The target is a bacterial stress responsive A/B barrel domain protein with the sequence: MVNHIVLLKVRANVRPEVVEGLFGELEALRDKIPGITSFTGGPYSGPEGINKGFTHGFIMRFSDAGARDVYMDHPEHEVVKVRLREVLEAGPESLVAFDFEG

The starting binder is a nanobody (VHH) with the sequence: QVQLVESGGGSVQAGGSLRLSCAASGVLDRVKYMGWFRQAPGKQREFVAAIMRKDGITYYADSVKGRFTITRDNAKNTMYLQMDSLKPEDTAVYYCNAVAKSASWFNIHYWGQGTQVTVSS

Predicted complex (target, then binder):
């Protein structure tokens, strides 16, 4: 199992339903890309307020590293990535990705 | 750093065929794949087809499967879209696209200027 965690700084002027739609498109990739075992994501809701400006996150899980690598290069995923980029704050600090096995 | 030039657009009656070409030039070593998108008036740009540069694996949107065929000529750095059994719903501006890897999670996209395809009933 590979866990692919992504945290996002979505611009404040983006309506919640836009991000919900994009996460729905990411989840729907389970029907198009083999080896995605689960998806979950949503807005930050922690009580501690230590999210460091990240407003949303998701976890995509894969059967193995090979499946994760196929996902990373898949054109259907790329379509969603382009749209996701459009709602983020400018600059490289708007997204962090963290992968681990388990 | 990648330039894309489309050609082959035009007008055709429903049921007809067209072949689009996209010639790529510039720094191509980071290009992962090339493909086609289309945009009809008042609609979002939508994915049509892609071909992976490394292994030639192809992908198609459901709306064009069985009717459109993407191919490439590596010697010419040119990609083709054969469009058969055209329908009025295929009327759109077609854009050539190249996707190149970058240092970030997001890839770099290059776009052609677009070529009009019009399918009359």
């Amino acid at each position: 199992m590979v866990n692919h965690i992504v945290l996002l700084k979505v611009r404040a002027n983006v309506r919640p339903e836009v991000v919900e739609g994009l996460f729905g498109e990411l989840e729907a990739l389970r029907d198009k890309i083999p080896g995605i075992t689960s998806f979950t994501g949503g807005p930050y809701s922690g009580p501690e307020g230590i999210n460091k400006g990240f407003t949303h996150g998701f976890i995509m899980r894969f059967s193995d590293a090979g499946a994760r690598d196929v996902y990373m290069d898949h054109p259907e995923h790329e379509v969603v990535k382009v749209r996701l980029r459009e709602v983020l704050e400018a600059g490289p600090e708007s997204l962090v990705a963290f992968d681990f096995e388990g | 750093q990648v330039q894309l030039v489309e050609s082959g657009g035009g007008s055709v009656q429903a049921g007809g065929s067209l072949r689009l070409s996209c010639a790529a030039s510039g720094v191509l070593d980071r290009v992962k794949y090339m493909g086609w998108f289309r945009q009809a008036p008042g609609k979002q740009r939508e994915f049509v087809a892609a071909i992976m540069r490394k292994d030639g694996i192809t992908y198609y949107a459901d709306s064009v499967k069985g009717r459109f065929t993407i191919t490439r000529d590596n010697a010419k750095n040119t990609m083709y879209l054969q469009m058969d059994s055209l329908k009025p719903e295929d009327t759109a501006v077609y854009y050539c696209n190249a996707v190149a890897k970058s240092a970030s999670w997001f890839n770099i996209h290059y776009w052609g200027q677009g070529t009009q395809v019009t399918v009359s009933s």

Residues are numbered sequentially along each chain, not by an antibody scheme. All structures and effects on binding are computed, so they are presumably reasonable estimates but not measurements.

The site is a largely helical stretch of the target from Asp73 to Leu88, together with Leu95 on a strand. At one end, binder Tyr33, Phe47, Ala50 and Tyr59 surround target Pro75, and binder Lys32 pairs with target Asp73. In the middle, target Glu78 meets binder Tyr33, Val99, Asn107 and His109, while target Val79 rests against Phe37 of the nanobody framework. At the other end, Trp105 and Phe106 of CDR3 cover a patch around target Lys81 and Leu95. Each round mutates the parent sequence, meaning the best design so far.

Round 1 makes Y59S in CDR2, and predicted affinity falls. The tyrosine lies against target His74 and Pro75, whereas serine only grazes these residues and Glu76. A short side chain probably cannot replace the surface that the ring offers to the proline. The starting design remains the parent sequence.

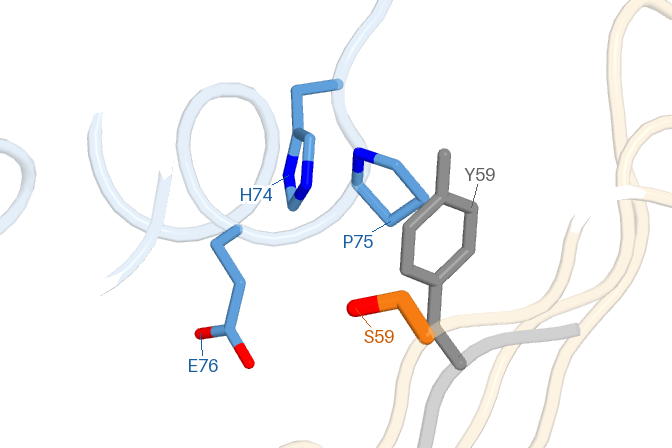
Y59S is shown with target His74, Pro75 and Glu76, with the old side chain in gray, the new one in orange and the target residues in blue. These views use one predicted model apiece and draw its polar contacts as dashes; only those that persist from model to model count as bonds in the text.

Round 2 introduces K32D in CDR1, which leaves predicted binding about the same. The salt bridge from Lys32 to target Asp73 gives way to a close approach of like charges, but binder Lys101 forms a new bridge to Asp73. This replacement may explain why the charge reversal is tolerated. The mutation is not kept.

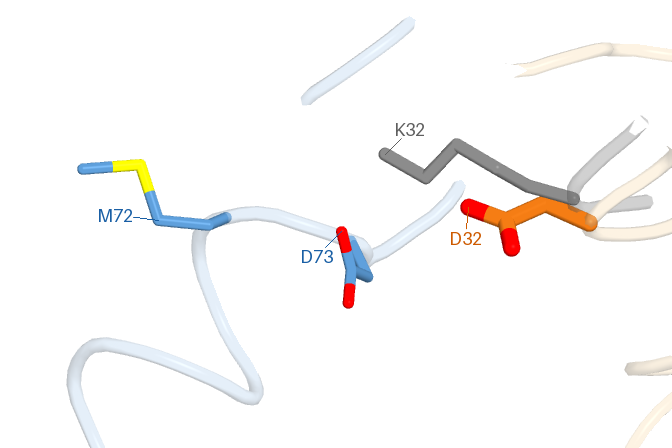
K32D is shown with target Met72 and Asp73.

In round 3, F106Y and N107Y together are predicted to diminish binding greatly. In the parent sequence, Phe106 contacts target Lys81, Arg85, Leu88 and Leu95, and Asn107 hydrogen-bonds to target Glu78. The variant cannot be placed reliably on the target, so its contacts are unknown. A hydroxyl near the leucines or a bulky ring in place of the small amide could be responsible, and both mutations are dropped.

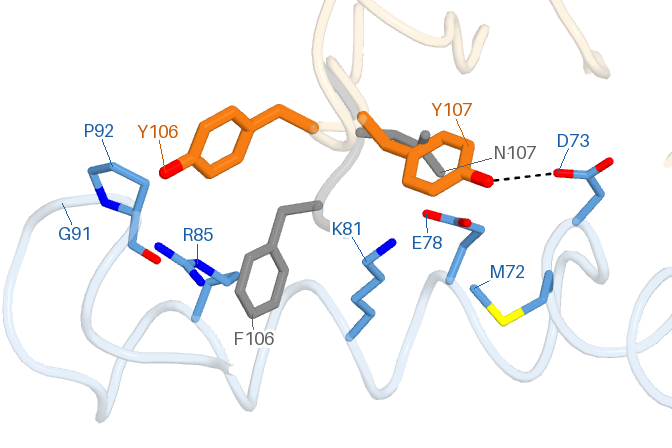
F106Y and N107Y are shown with target residues including Glu78, Lys81 and Arg85.

Round 4 makes F106E, and predicted affinity rises. Glutamate gives up the ring's contacts with target Lys81, Leu88 and Leu95, but it lies along Arg85 and forms a salt bridge with it. Binder Trp105 also gains contact with that arginine. The charge pairing and the neighbor's added packing appear to outweigh the lost hydrophobic surface, and F106E enters the parent sequence.

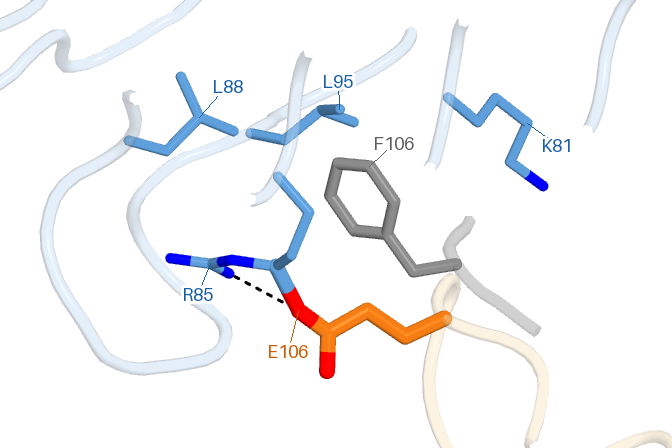
F106E is shown with target Lys81, Arg85, Leu88 and Leu95.

With V99I and N107S, the round 5 variant is expected to be a much weaker binder. Val99 only brushes target Glu78 in the parent sequence, while Asn107 lies against it and donates a hydrogen bond. No dependable binding arrangement emerges for the variant. Serine may be too short to reach the carboxylate, or isoleucine may crowd it, but these effects cannot be separated. Neither mutation is retained.

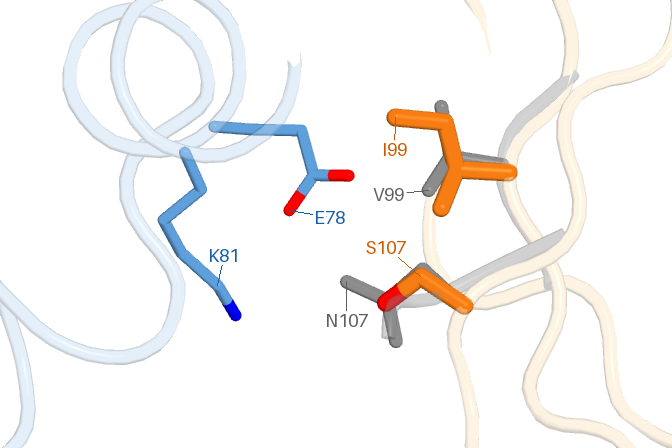
V99I and N107S are laid onto the parent's pose beside target Glu78.

Round 6 tests D29S in CDR1, and predicted affinity holds steady. Neither aspartate nor serine makes a lasting contact with the target, which is consistent with the loss of this charge mattering little. The parent sequence keeps Asp29.

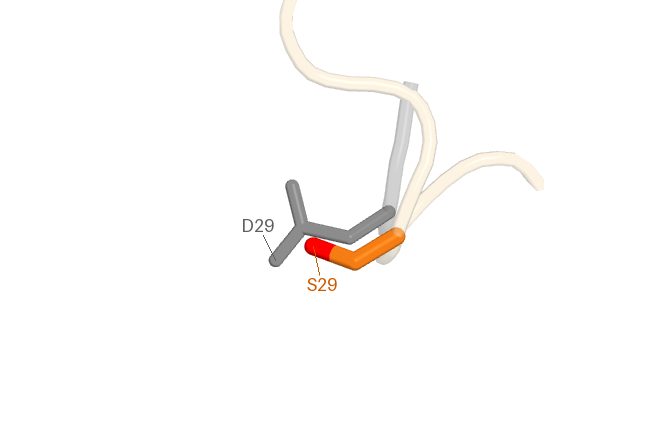
D29S is shown with no target residue close enough to be drawn.

Y33R, in round 7, is computed to be highly unfavorable. Tyr33 spans target Pro75 and Glu78, and with arginine the binder's position becomes uncertain. Although a positive charge might seem suited to the nearby glutamate, a flexible chain probably cannot reproduce the packing of the flat ring. Tyr33 stays.

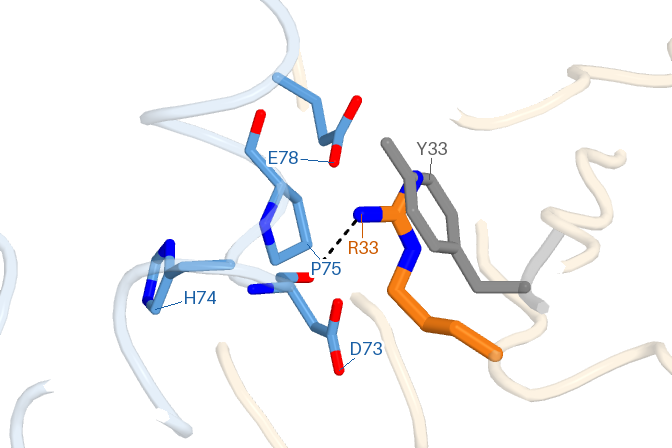
Y33R is shown with target Asp73, His74, Pro75 and Glu78.

Round 8 makes A50R in CDR2, and predicted binding is far weaker. The alanine methyl group touches target Pro75 amid the binder's aromatic residues. The variant yields no trustworthy complex, plausibly because a long, charged side chain does not fit in this enclosed space. It is discarded.

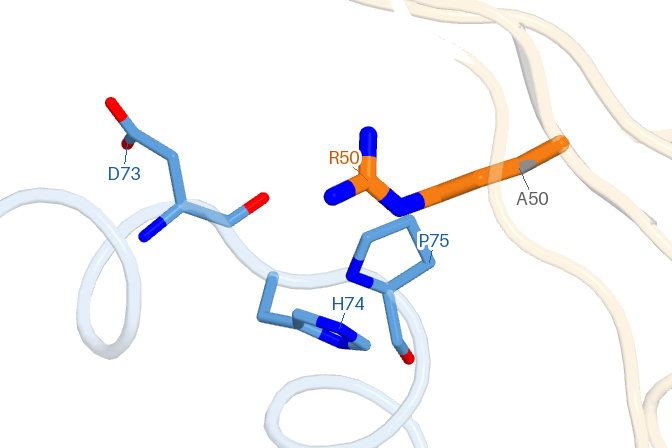
A50R is laid onto the parent's pose beside target Asp73, His74 and Pro75.

In round 9, Y33F is predicted to diminish binding. Phenylalanine contacts target Pro75 and Glu78 just as tyrosine does, so the contacts do not explain the loss. The hydroxyl may suit the polar surroundings of Glu78, although no hydrogen bond from it is identified. The parent sequence is unchanged.

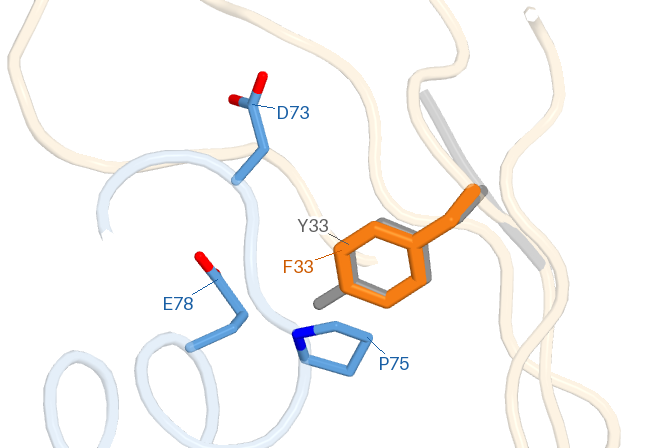
Y33F is shown with target Asp73, Pro75 and Glu78.

Round 10 introduces A103R in CDR3, which is computed to be roughly neutral. Neither side chain engages the target consistently, so the added bulk and charge presumably point into solvent. The variant does not replace the parent sequence.

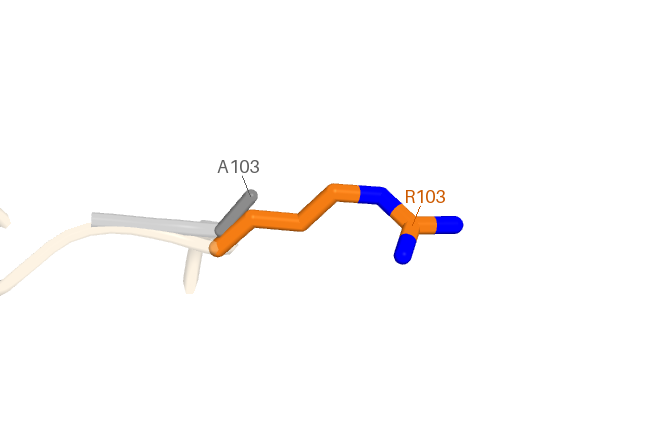
A103R is shown with no target residue close enough to be drawn.

Round 11 makes A50V, and predicted affinity falls sharply. Alanine fits against target Pro75, but with valine the binder has no well-defined placement. Since a modest hydrophobic enlargement fares poorly, as arginine does, the likely constraint is size more than charge. Ala50 is retained.

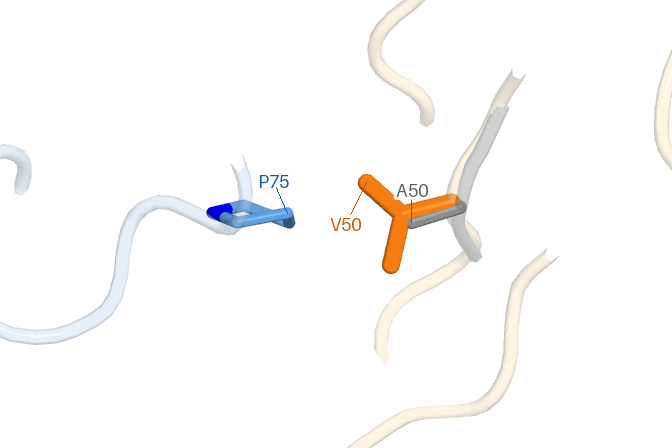
A50V is laid onto the parent's pose beside target Pro75.

Round 12 combines A103R with E106W, and the pair is predicted to boost binding. Arg103 still has no stable contact. Trp106 forfeits the salt bridge but covers target Lys81, Arg85, Leu88 and Leu95, while binder Trp105 loses its contact with Arg85. Because A103R alone is neutral in the same parent sequence, the gain most likely comes from E106W. The indole reaches the same residues as the original phenylalanine, and its larger face may better cover the leucines and the aliphatic stems of lysine and arginine. Both mutations are carried forward.

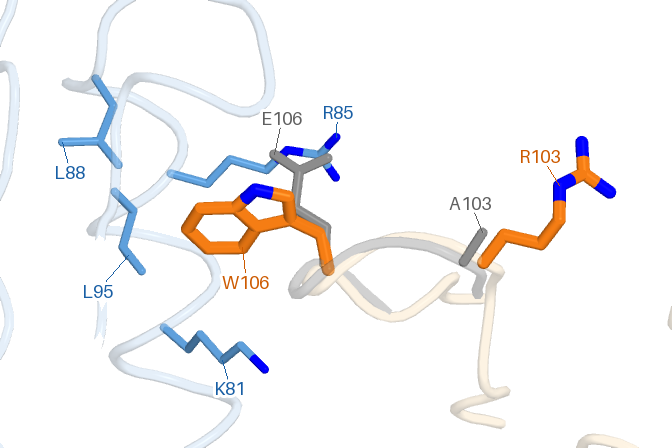
A103R and E106W are shown with target Lys81, Arg85, Leu88 and Leu95.

With W105Y in round 13, predicted binding is stronger. Both residues lie against target Lys81 and Leu95 and make a backbone hydrogen bond to Lys81, so the contacts offer no clear reason for the gain. One possibility is that the smaller ring sits more easily beside the bulky binder Trp106. W105Y joins the parent sequence.

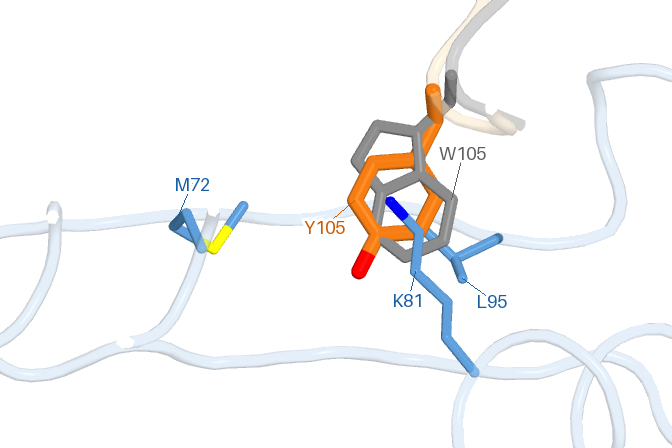
W105Y is shown with target Met72, Lys81 and Leu95.

Round 14 pairs Y33E with V99I, a combination computed to be strongly unfavorable. Ile99 keeps the contact that valine makes with target Glu78. Glu33, however, only skims target Asp73 and Pro75, where tyrosine rests on Pro75 and Glu78. Losing the ring and adding an acid near acidic target residues is a plausible cause, in line with the other mutations of Tyr33, although V99I may also contribute. Both are rejected.

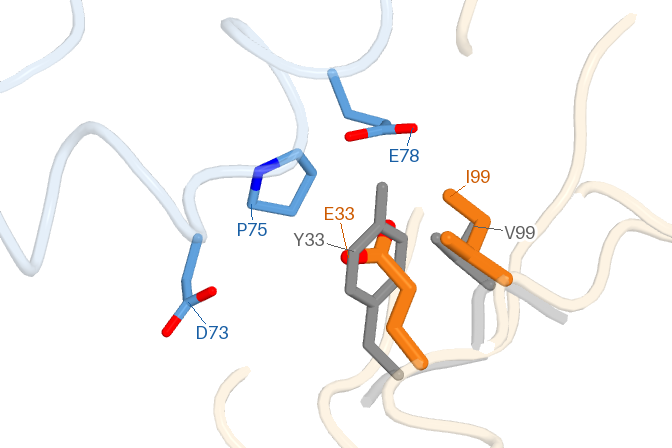
Y33E and V99I are shown with target Asp73, Pro75 and Glu78.

Round 15 makes Y105W and W106F, and predicted affinity falls steeply. These mutations restore the starting aromatic pair. Phe106 touches the same target residues as Trp106, and Trp105 keeps the tyrosine's interactions while adding target Met72, His77 and Leu84. Reaching more residues therefore need not improve a prediction, and the difference may lie in how well the adjacent rings fit together on the target. The parent sequence keeps Tyr105 and Trp106.

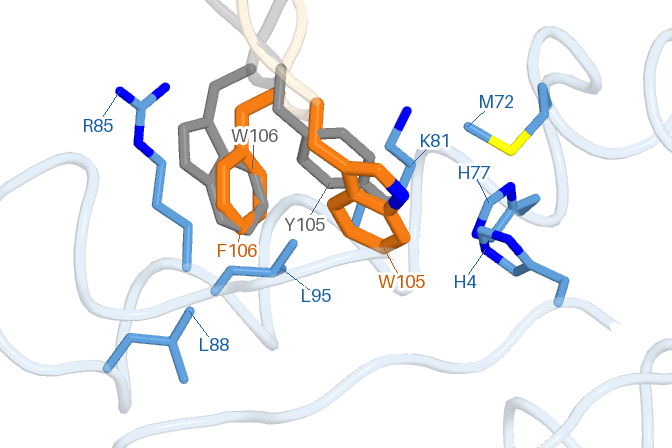
Y105W and W106F are shown with target residues including Met72, His77, Lys81, Arg85, Leu88 and Leu95.

The round 16 variant, carrying A50M and H109D, is expected to be a far weaker binder. In the parent sequence, Ala50 meets target Pro75, and His109 hydrogen-bonds to target Glu78 and leans on Val82. The variant's contacts cannot be assigned with confidence. Methionine probably overfills the space at position 50, and aspartate would face a like charge on Glu78, so either could account for the result. Neither is adopted.

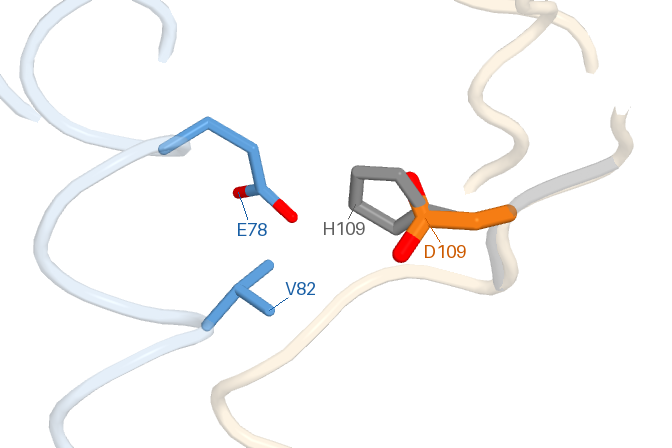
H109D is laid onto the parent's pose beside target Glu78 and Val82.

In round 17, Y59A and W106Y are predicted to diminish binding severely. They replace the rings that cover target His74 and Pro75 at one end of the site and the patch around Leu88 and Leu95 at the other, and the modelled complex becomes unreliable. Shortening Tyr59 is already unfavorable in round 1, but Tyr106 only ever appears alongside another mutation, so its own effect is unresolved. The parent sequence stands.

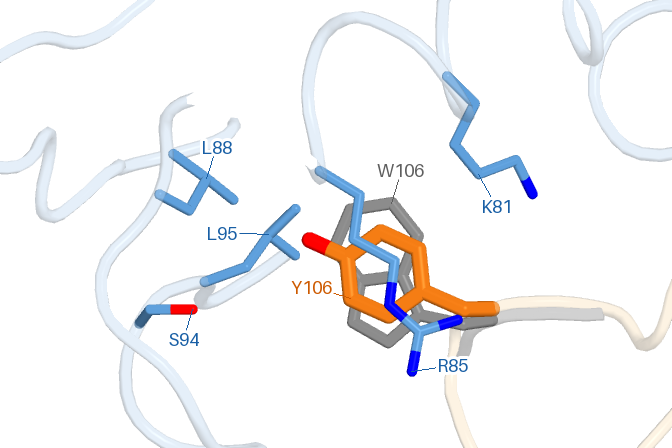
W106Y is shown with target Lys81, Arg85, Leu88, Ser94 and Leu95.

The best design overall comes from round 13 and differs from the start by A103R, W105Y and F106W. Its interface is modelled with confidence, and its predicted binding is far stronger than that of the starting nanobody. Its sequence is: QVQLVESGGGSVQAGGSLRLSCAASGVLDRVKYMGWFRQAPGKQREFVAAIMRKDGITYYADSVKGRFTITRDNAKNTMYLQMDSLKPEDTAVYYCNAVAKSRSYWNIHYWGQGTQVTVSS

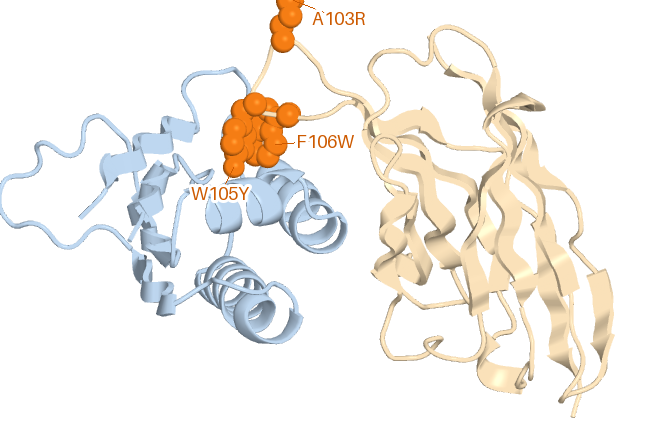
The whole final complex is shown with the target in pale blue, the binder in pale orange and the side chains that differ from the start as orange spheres.

Taken together, the predictions favor a binder that encloses target Pro75 closely, with tyrosine at position 33, a ring such as tyrosine at 59 and a small alanine at 50. Around target Glu78, they favor keeping the hydrogen bonds from binder Asn107 and His109, although these residues are changed only in double mutants. Binder Phe37, Phe47 and Met52 also line the final interface but are untested. The predicted gains come from CDR3, over target Lys81, Arg85, Leu88 and Leu95, where Tyr105 followed by Trp106 is the best pair examined. A glutamate at 106 that pairs with Arg85 is a lesser alternative.

Binder positions 29 and 103 tolerate the mutations tried, as does position 32, where another lysine can take over the salt bridge. The predictions argue against enlarging Ala50, shortening Tyr59 or replacing Tyr33, even with phenylalanine, and, less certainly, against placing acidic side chains next to target Glu78.